Engineer: A tryptophan in a loop near the N terminus stands out at this site on our target, a GIY-YIG nuclease family protein from a Candidatus Bathyarchaeota archaeon. The binder is a nanobody.

The target sequence is: MSEQKIWRLKTLKGVYVLVIQLSKNAEIRVGALGKLPLNKGTHLYVGSAQNGLEKRVERHFIREKRRFWHIDYLLENPATRIVTVFYKKAPKTSECVIAEAIGKRGEAVAGFGCSDCRCRSHLFRIDDYAFLRGFMNESQ

The starting nanobody is: DVQLVESGGGLVQPGGSLRLSCAASESLFSKYFMAWYRQGPGEQRELVAVISDDGRTSYADSVKGRFTISRDNAKNMVYLLMSNLRPEDTAVYYCNRPFFGPWGQGTQVTVSS

Predicted complex (target, then binder):
Amino acid sequence: MSEQKIWRLKTLKGVYVLVIQLSKNAEIRVGALGKLPLNKGTHLYVGSAQNGLEKRVERHFIREKRRFWHIDYLLENPATRIVTVFYKKAPKTSECVIAEAIGKRGEAVAGFGCSDCRCRSHLFRIDDYAFLRGFMNESQ
Amino acid sequence: DVQLVESGGGLVQPGGSLRLSCAASESLFSKYFMAWYRQGPGEQRELVAVISDDGRTSYADSVKGRFTISRDNAKNMVYLLMSNLRPEDTAVYYCNRPFFGPWGQGTQVTVSS
């Protein structure tokens, strides 16, 4: 009698961080924010999901999709690649707490992903994200 | 236990084609996105292609136009049709969900003259 480990249908609630590599400088058109210049390098995006963390994160791996969130406009750019994902079972309020912690170490892209919160940003350019391993689970 | 069994790899000349297969034992396979990854010698694992539960696809730039991912939900199968293969496509190829592991054994693809 064996348990299914990698195919559990359990819906996780929580927060996640996408680690995104931008392979070259880009100018991204992001809805009401307009045109945003982004520098080559590693970016962190903080998000949350109430009823489907796995499906929410999986959606980010498809470029050709209906653009709904600011992150969708970024990820449609072929110069982007999701390198890894961190996640944590946590209430939605932890989203901004994590964004603020990242903001102490990286450069905020002002206003990105903040339409329904008071955070300065949910997208950051940062050189070293290893500190996330101290309090989040990393996917492979 | 959920098992993912990759197959269809082999030795092929540049410009050749291969079709990789991934068989899953999971009966709820149709509810998940599936992906192919590859890892060359000394390299990090790289996402190659993704297919959603309803058949939408996405590809790495390095393989776009040459590789096609597909799925057969009735058989719990995912495929990767690779065309116009190049030496840089040499790698162990794995199928998995785009977010969660663990990984299977993979199938070796070697493109060499």
């Amino acid at each position: 009698m064996s348990e299914q480990k990698i195919w559990r249908l359990k819906t996780l609630k929580g927060v996640y961080v996408l680690v995104i590599q931008l392979s070259k400088n880009a100018e991204i058109r992001v809805g009401a924010l307009g045109k945003l210049p982004l520098n080559k390098g590693t970016h962190l995006y903080v998000g949350s999901a109430q009823n489907g963390l796995e499906k929410r994160v999986e959606r980010h791996f498809i470029r050709e999709k209906r653009r709904f969130w600011h992150i969708d406009y970024l990820l449609e750019n072929p110069a982007t690649r999701i390198v890894t994902v961190f996640y944590k079972k946590a209430p939605k309020t932890s989203e901004c707490v994590i964004a603020e912690a990242i903001g102490k170490r990286g450069e905020a892209v002002a206003g990105f992903g903040c339409s329904d919160c008071r955070c300065r940003s949910h997208l950051f350019r940062i050189d070293d994200y290893a500190f996330l391993r101290g309090f989040m689970n990393e996917s492979q | 236990d959920v098992q993912l069994v990759e197959s269809g790899g082999g030795l092929v000349q540049p410009g050749g084609s291969l079709r990789l297969s991934c068989a899953a034992s999971e009966s709820l396979f149709s509810k998940y996105f599936m992906a192919w990854y590859r890892q060359g010698p000394g390299e990090q694992r790289e996402l190659v292609a993704v297919i959603s539960d309803d058949g939408r696809t996405s590809y790495a730039d390095s393989v776009k136009g040459r590789f096609t991912i597909s799925r057969d939900n009735a058989k719990n199968m995912v495929y990767l049709l690779m065309s116009n293969l190049r030496p840089e496509d040499t790698a162990v190829y794995y199928c998995n969900r785009p977010f969660f592991g663990p990984w299977g054994q993979g199938t070796q693809v070697t493109v060499s003259s």

How do they meet?

Analyst: The structures and binding outcomes here all come from computation, and none is a measurement. Numbering runs sequentially along each chain, with no antibody scheme. That tryptophan, target Trp7, lies against binder Val2, Leu4, Tyr32, Met34 and Arg97. The nanobody's CDR loops also cover a target helix bearing Glu54, Glu58 and Phe61, the adjoining Ile62, and a strand bearing Val85 and Tyr87.

Engineer: Let's call the best design at any point the parent sequence. What happens with p.Tyr32Val in CDR1 and p.Asp54Gly in CDR2 together?

Analyst: The design ranks better, and both edits enter the parent sequence. Binder Tyr32 lies against target Trp7 and Leu9 and hydrogen-bonds to the Trp7 backbone. Valine has no lasting contact here, and binder Leu4 loses Trp7 too. Binder position 54 has no steady partner before or after. These contacts don't explain the gain, and neither edit can be credited alone.

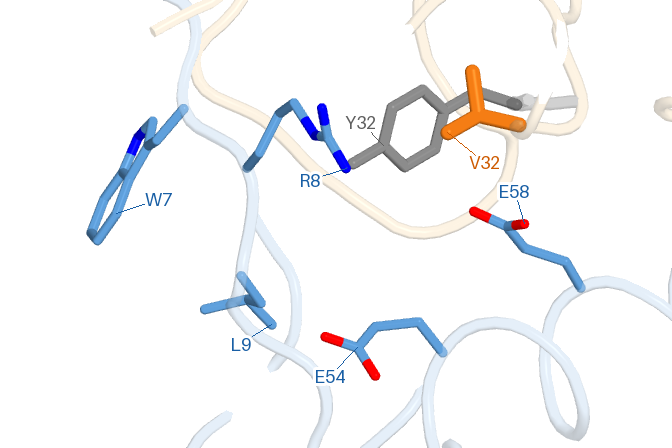
The p.Tyr32Val edit, with the old side chain gray, the new one orange, and target residues including Trp7 and Leu9 blue. Throughout, dashed lines are the polar contacts of just the one model drawn; the text counts only contacts that most of the models share.

Engineer: What about p.Phe33Gln in CDR1?

Analyst: Predicted binding is far weaker, so phenylalanine stays. Its ring rests against target Glu58, Arg59 and Ile62, whereas the glutamine design cannot be placed reliably. A flexible amide is probably a poor substitute for a broad ring against the carbon-rich parts of those side chains.

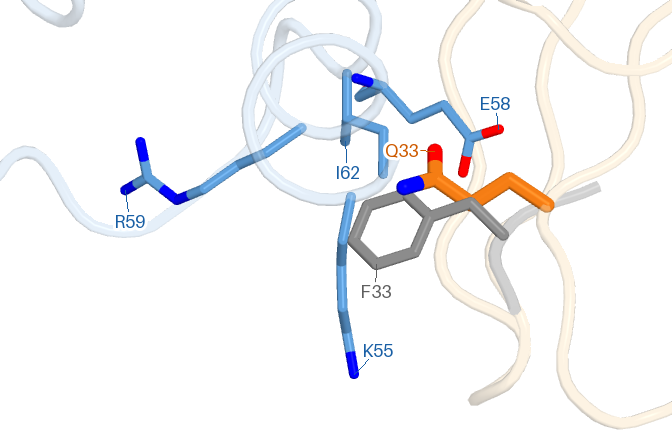
The p.Phe33Gln edit with target Lys55, Glu58, Arg59 and Ile62.

Engineer: How does the CDR2 pair p.Val50Gly and p.Arg56His fare?

Analyst: It ranks far worse, and neither edit is kept. In the parent sequence, Val50 touches target Ile62, while Arg56 only grazes the target loop at Ile62, Glu64, Lys65 and Arg66. The edited design has no dependable docking position. Glycine may leave a gap beside Ile62 or loosen the nanobody's backbone, but its effect can't be separated from the histidine's.

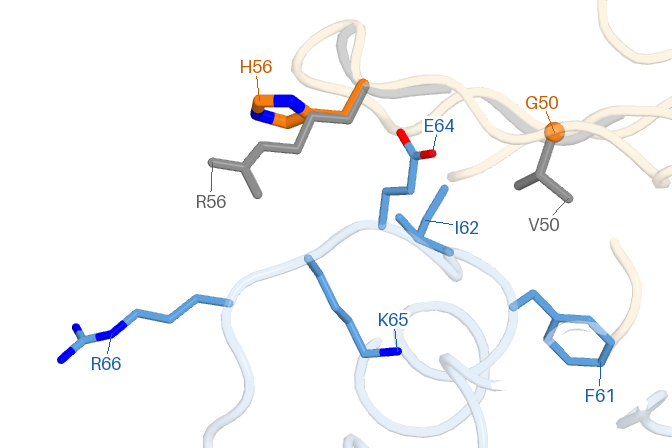
The p.Val50Gly and p.Arg56His edits, overlaid on the parent's pose, with target Phe61, Ile62, Glu64, Lys65 and Arg66.

Engineer: And p.Phe99Ala in CDR3?

Analyst: Predicted binding is improved, and alanine is carried forward. Phenylalanine reaches target Glu54, Val57, Val85, Tyr87 and Ser139. Alanine keeps Val85 and the backbone hydrogen bond to Ser139, and adds target Phe61. Elsewhere, binder Leu4 regains target Trp7, binder Asn96 hydrogen-bonds to that tryptophan, and the binder's Phe33 backbone bonds to target Glu58. The smaller side chain may let the whole nanobody settle more closely.

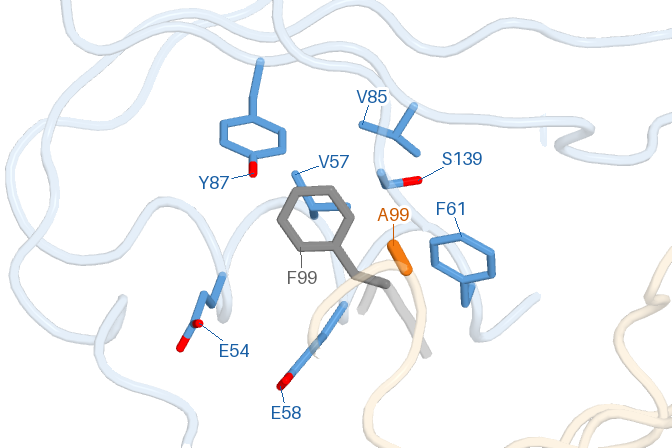
The p.Phe99Ala edit with target Val57, Phe61, Val85, Tyr87 and Ser139.

Engineer: What does p.Val50Phe do in CDR2?

Analyst: It makes a much poorer predicted binder, so valine remains. Binder Val50 now sits against target Phe61 and Ile62, but with phenylalanine no convincing complex emerges. Although those partners are hydrophobic, the space beside them may fit a compact branched side chain and be too tight for a ring.

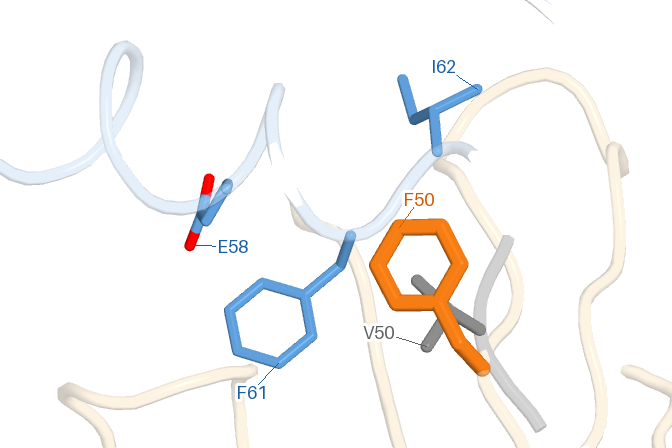
The p.Val50Phe edit with target Glu58, Phe61 and Ile62.

Engineer: How about p.Phe33Tyr in CDR1?

Analyst: Predicted binding is stronger, and tyrosine joins the parent sequence. It preserves the packing against target Glu58, Arg59 and Ile62 and the backbone bond to Glu58, and also reaches target Lys55. Binder Asn96 loses its hydrogen bond to target Trp7. A ring with a polar tip plausibly suits this charged helix, though the hydroxyl shows no hydrogen bond of its own.

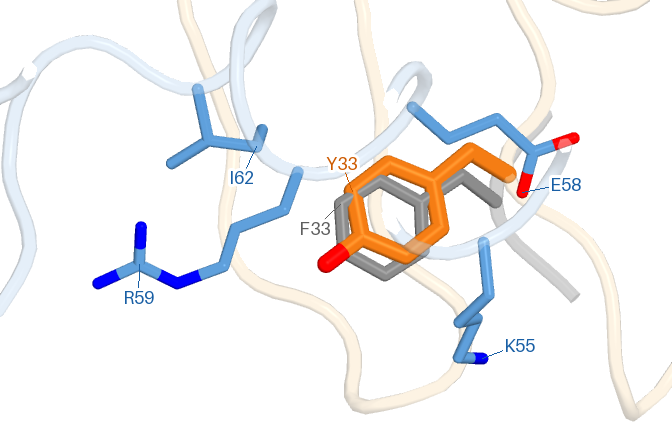
The p.Phe33Tyr edit with target Lys55, Glu58, Arg59 and Ile62.

Engineer: In the same loop, what comes of p.Leu28Asn?

Analyst: This design ranks better and becomes the parent sequence. Neither leucine nor asparagine holds a steady contact with the target, and binder Tyr33 loses its touch on target Lys55. The contacts leave the improvement unexplained, though they suggest that Tyr33 can do without Lys55.

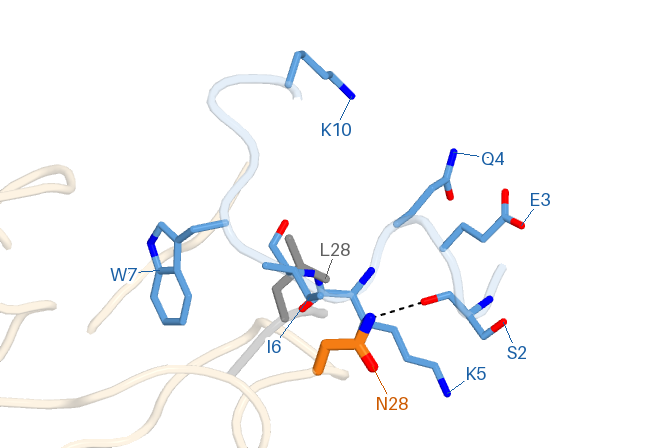
The p.Leu28Asn edit with target Gln4, Lys5, Ile6 and Trp7.

Engineer: What is the outcome for p.Arg97Phe in CDR3?

Analyst: Predicted binding is sharply reduced, and arginine is retained. Binder Arg97 forms salt bridges with target Glu54 and Glu58, lies against target Trp7, and bonds through its backbone to target Gln140. The phenylalanine design has no trustworthy placement. A ring could in principle pack against tryptophan, but it cannot pair with the glutamates, which is the likely cost.

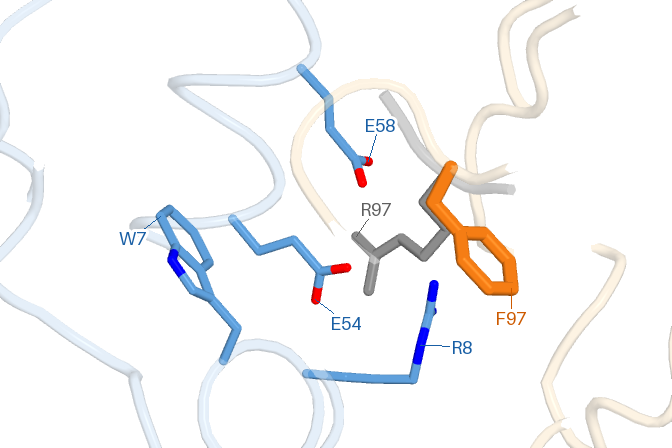
The p.Arg97Phe edit with target Trp7, Arg8, Glu54 and Glu58.

Engineer: And p.Tyr33Val in CDR1?

Analyst: It ranks worse, so tyrosine stays. Valine keeps the backbone bond to target Glu58 and the packing on Glu58 and Ile62, but misses Arg59. Binder Val50 and Ser58 also lose target Ile62, and Val50 loses target Phe61, while binder Glu26 and Asn28 gain hydrogen bonds to the target's Trp7 backbone. Taken with the glutamine result, this suggests that an aromatic ring fits best and may help seat CDR2.

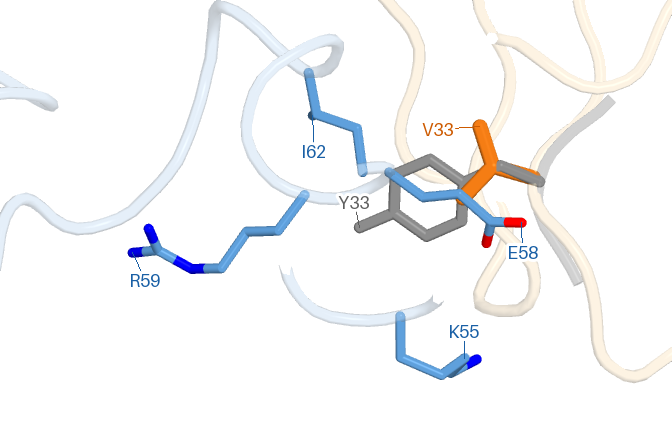
The p.Tyr33Val edit with target Lys55, Glu58, Arg59 and Ile62.

Engineer: How does p.Arg97Asn in CDR3 compare with the parent sequence?

Analyst: It is a far poorer predicted binder and is set aside. The arginine's reach across target Trp7, Glu54 and Glu58 gives way to an uncertain arrangement of the chains. Asparagine is polar but short and neutral. Since phenylalanine also fares badly, the position seems to need length and positive charge.

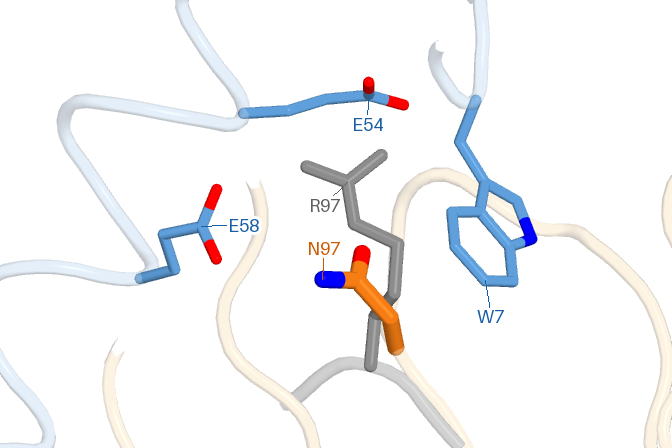
The p.Arg97Asn edit, overlaid on the parent's pose, with target Trp7, Glu54 and Glu58.

Engineer: What about p.Ser58Ile in CDR2?

Analyst: Predicted binding is much weaker, and serine remains. Binder Ser58 touches target Ile62 and hydrogen-bonds to the backbone of target Arg63. With isoleucine, the nanobody has no reliable position. That side chain lacks a hydroxyl, and its branched bulk may crowd the target loop.

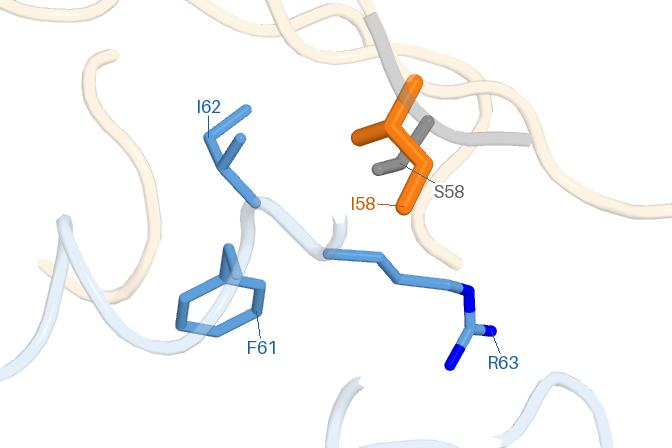
The p.Ser58Ile edit with target Phe61, Ile62 and Arg63.

Engineer: And its neighbour, with p.Thr57Phe?

Analyst: Predicted binding is essentially unchanged, so the parent sequence keeps threonine. Both side chains only brush target Ile62. This binder position appears to lie at the rim, where a ring is tolerated but finds little to cover.

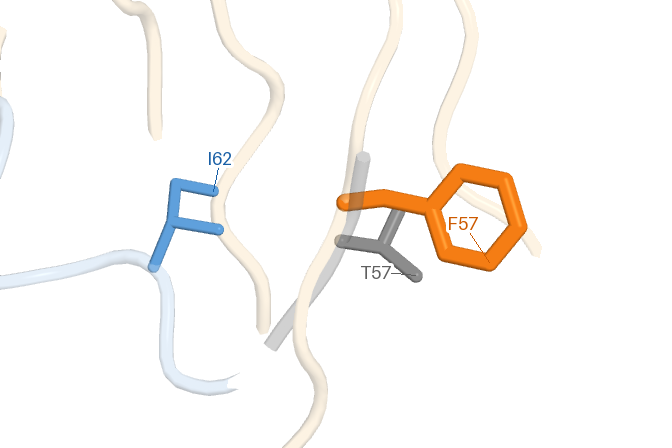
The p.Thr57Phe edit with target Ile62.

Engineer: What happens with p.Ala99Phe in CDR3 of the current parent sequence?

Analyst: The design ranks far worse, and alanine stays. Phenylalanine trades alanine's contact with target Phe61 for packing on Glu54, Val57, Tyr87 and Ser139, while keeping Val85 and the backbone bond to Ser139. However, binder Arg97 loses its salt bridge to target Glu54, and binder Phe100 loses target Val57. The ring seems to compete with its own neighbours, which agrees with the earlier gain from removing it.

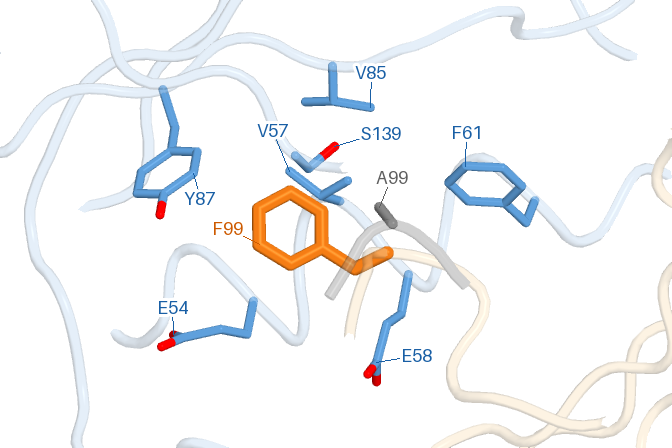
The p.Ala99Phe edit with target Glu54, Val57, Phe61, Val85 and Tyr87.

Engineer: How does p.Ser58Asp in CDR2 do?

Analyst: Predicted binding is reduced, and the edit is dropped. Aspartate keeps serine's hydrogen bond to the target's Arg63 backbone and adds packing and a salt bridge with that arginine. Yet both it and binder Ser52 lose target Ile62, and binder Phe100 loses its packing on target Ser139. The new charge pair apparently fails to repay those losses.

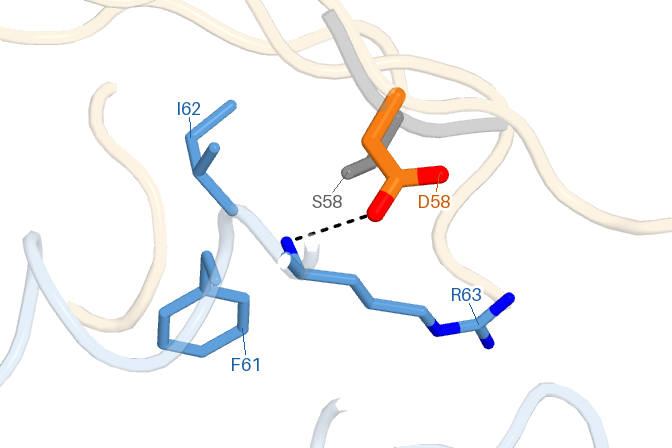
The p.Ser58Asp edit with target Phe61, Ile62 and Arg63.

Engineer: What follows from p.Phe100Asn in CDR3?

Analyst: The result is a much poorer predicted binder, so phenylalanine is kept. Binder Phe100 lies against target Glu54, Val57, Tyr87 and Ser139, with a backbone bond to Gln140. No credible bound arrangement appears with asparagine. A small amide probably cannot cover the nonpolar surface of target Val57 and Tyr87 as the ring does.

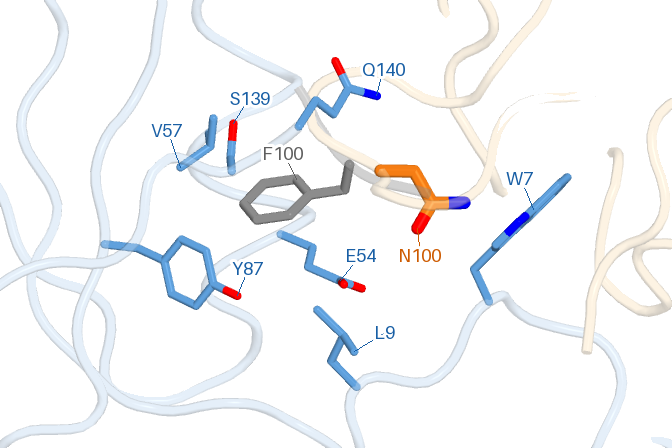
The p.Phe100Asn edit, overlaid on the parent's pose, with target Glu54, Val57, Tyr87, Ser139 and Gln140.

Engineer: And p.Asn28Arg in CDR1?

Analyst: It ranks about the same, leaving asparagine in place. Asparagine has no stable target partner, and the longer arginine merely skims target Trp7 and Leu9. Such glancing contact seems too slight to matter.

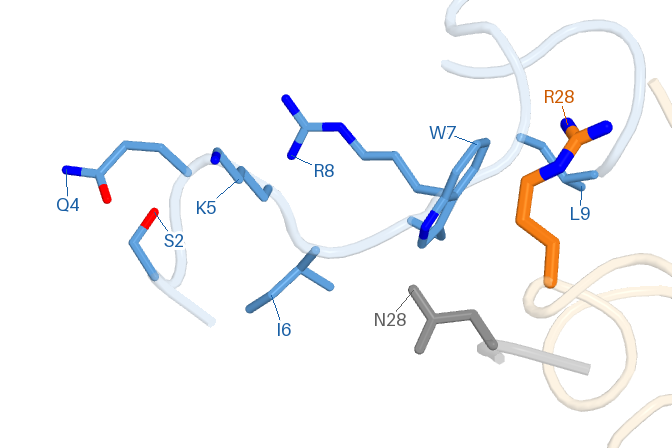
The p.Asn28Arg edit with target Lys5, Ile6, Trp7, Arg8 and Leu9.

Engineer: What does p.Lys31Arg do in that loop?

Analyst: Predicted binding stays about level, and lysine remains. Either residue hydrogen-bonds through its backbone to target Lys55. The edit preserves both that bond and the positive charge, which probably explains why it matters so little.

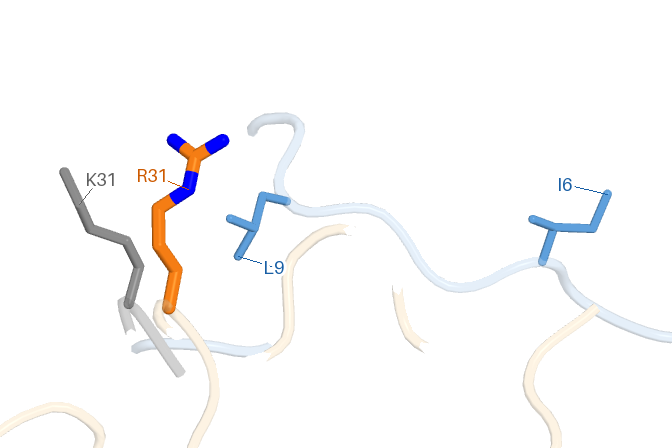
The p.Lys31Arg edit with target Ile6 and Leu9.

Engineer: How about p.Ser58Asn in CDR2?

Analyst: Predicted binding is weaker, so serine stays. Asparagine touches target Ile62 and Arg63, but its hydrogen bond goes to the backbone of target Phe61 instead of Arg63. The nanobody shifts, and binder Asp1 gains a salt bridge with target Arg8. Isoleucine, aspartate and asparagine are all larger than serine and all rank lower, which suggests a tight space suited to a small hydroxyl side chain.

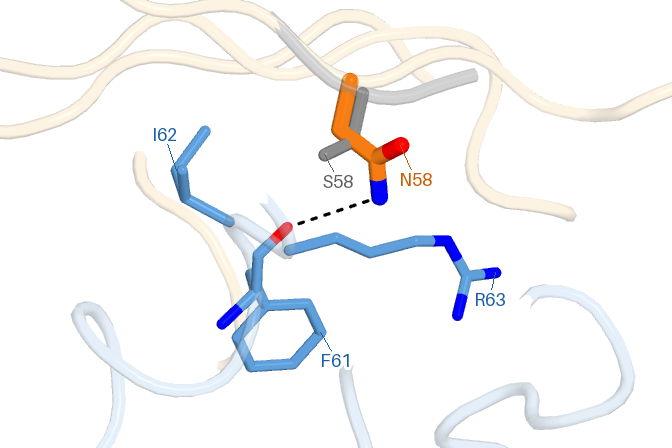
The p.Ser58Asn edit with target Phe61, Ile62 and Arg63.

Engineer: Which design comes out best overall?

Analyst: The one carrying p.Leu28Asn, p.Tyr32Val, p.Phe33Tyr, p.Asp54Gly and p.Phe99Ala. It ranks far better than the starting nanobody, although its interface is predicted with only moderate confidence.

Its sequence is: DVQLVESGGGLVQPGGSLRLSCAASESNFSKVYMAWYRQGPGEQRELVAVISDGGRTSYADSVKGRFTISRDNAKNMVYLLMSNLRPEDTAVYYCNRPAFGPWGQGTQVTVSS

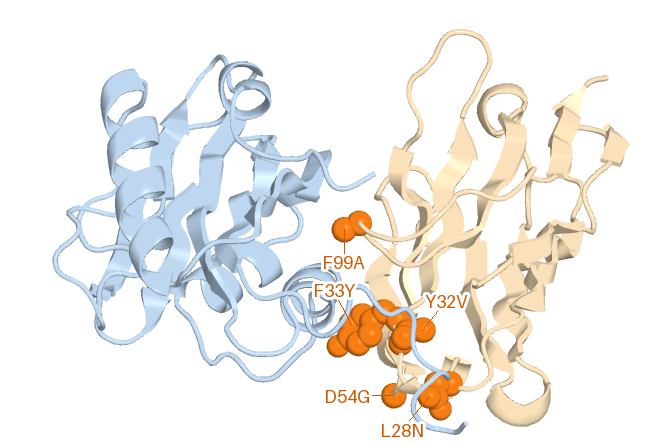
The whole final complex, with the target pale blue, the binder pale orange, and side chains that differ from the start as orange spheres.

Engineer: So what does this target want from a binder?

Analyst: In CDR3, the predictions favor a long, positive Arg97 that pairs with target Glu54 and Glu58 while resting on Trp7. They favor a small Ala99 against target Phe61 and Val85, apparently leaving room for the binder's aromatic Phe100 on target Val57 and Tyr87. In CDR1, position 33 does best with a ring across target Glu58, Arg59 and Ile62, with tyrosine ahead of phenylalanine. In CDR2, they favor a compact, hydrophobic Val50 beside target Phe61 and Ile62, and a small Ser58 bonded to the target's Arg63 backbone.

They argue against removing the charge at binder position 97, giving up the rings at 33 or 100, or adding bulk at 50, 58 or 99. Binder positions 31 and 57 tolerate the edits tried, and at 28 asparagine ranks above leucine and about level with arginine. Above all, the predictions favor side chains that fit alongside their neighbours, since an extra salt bridge or a larger ring can come with losses elsewhere on the interface.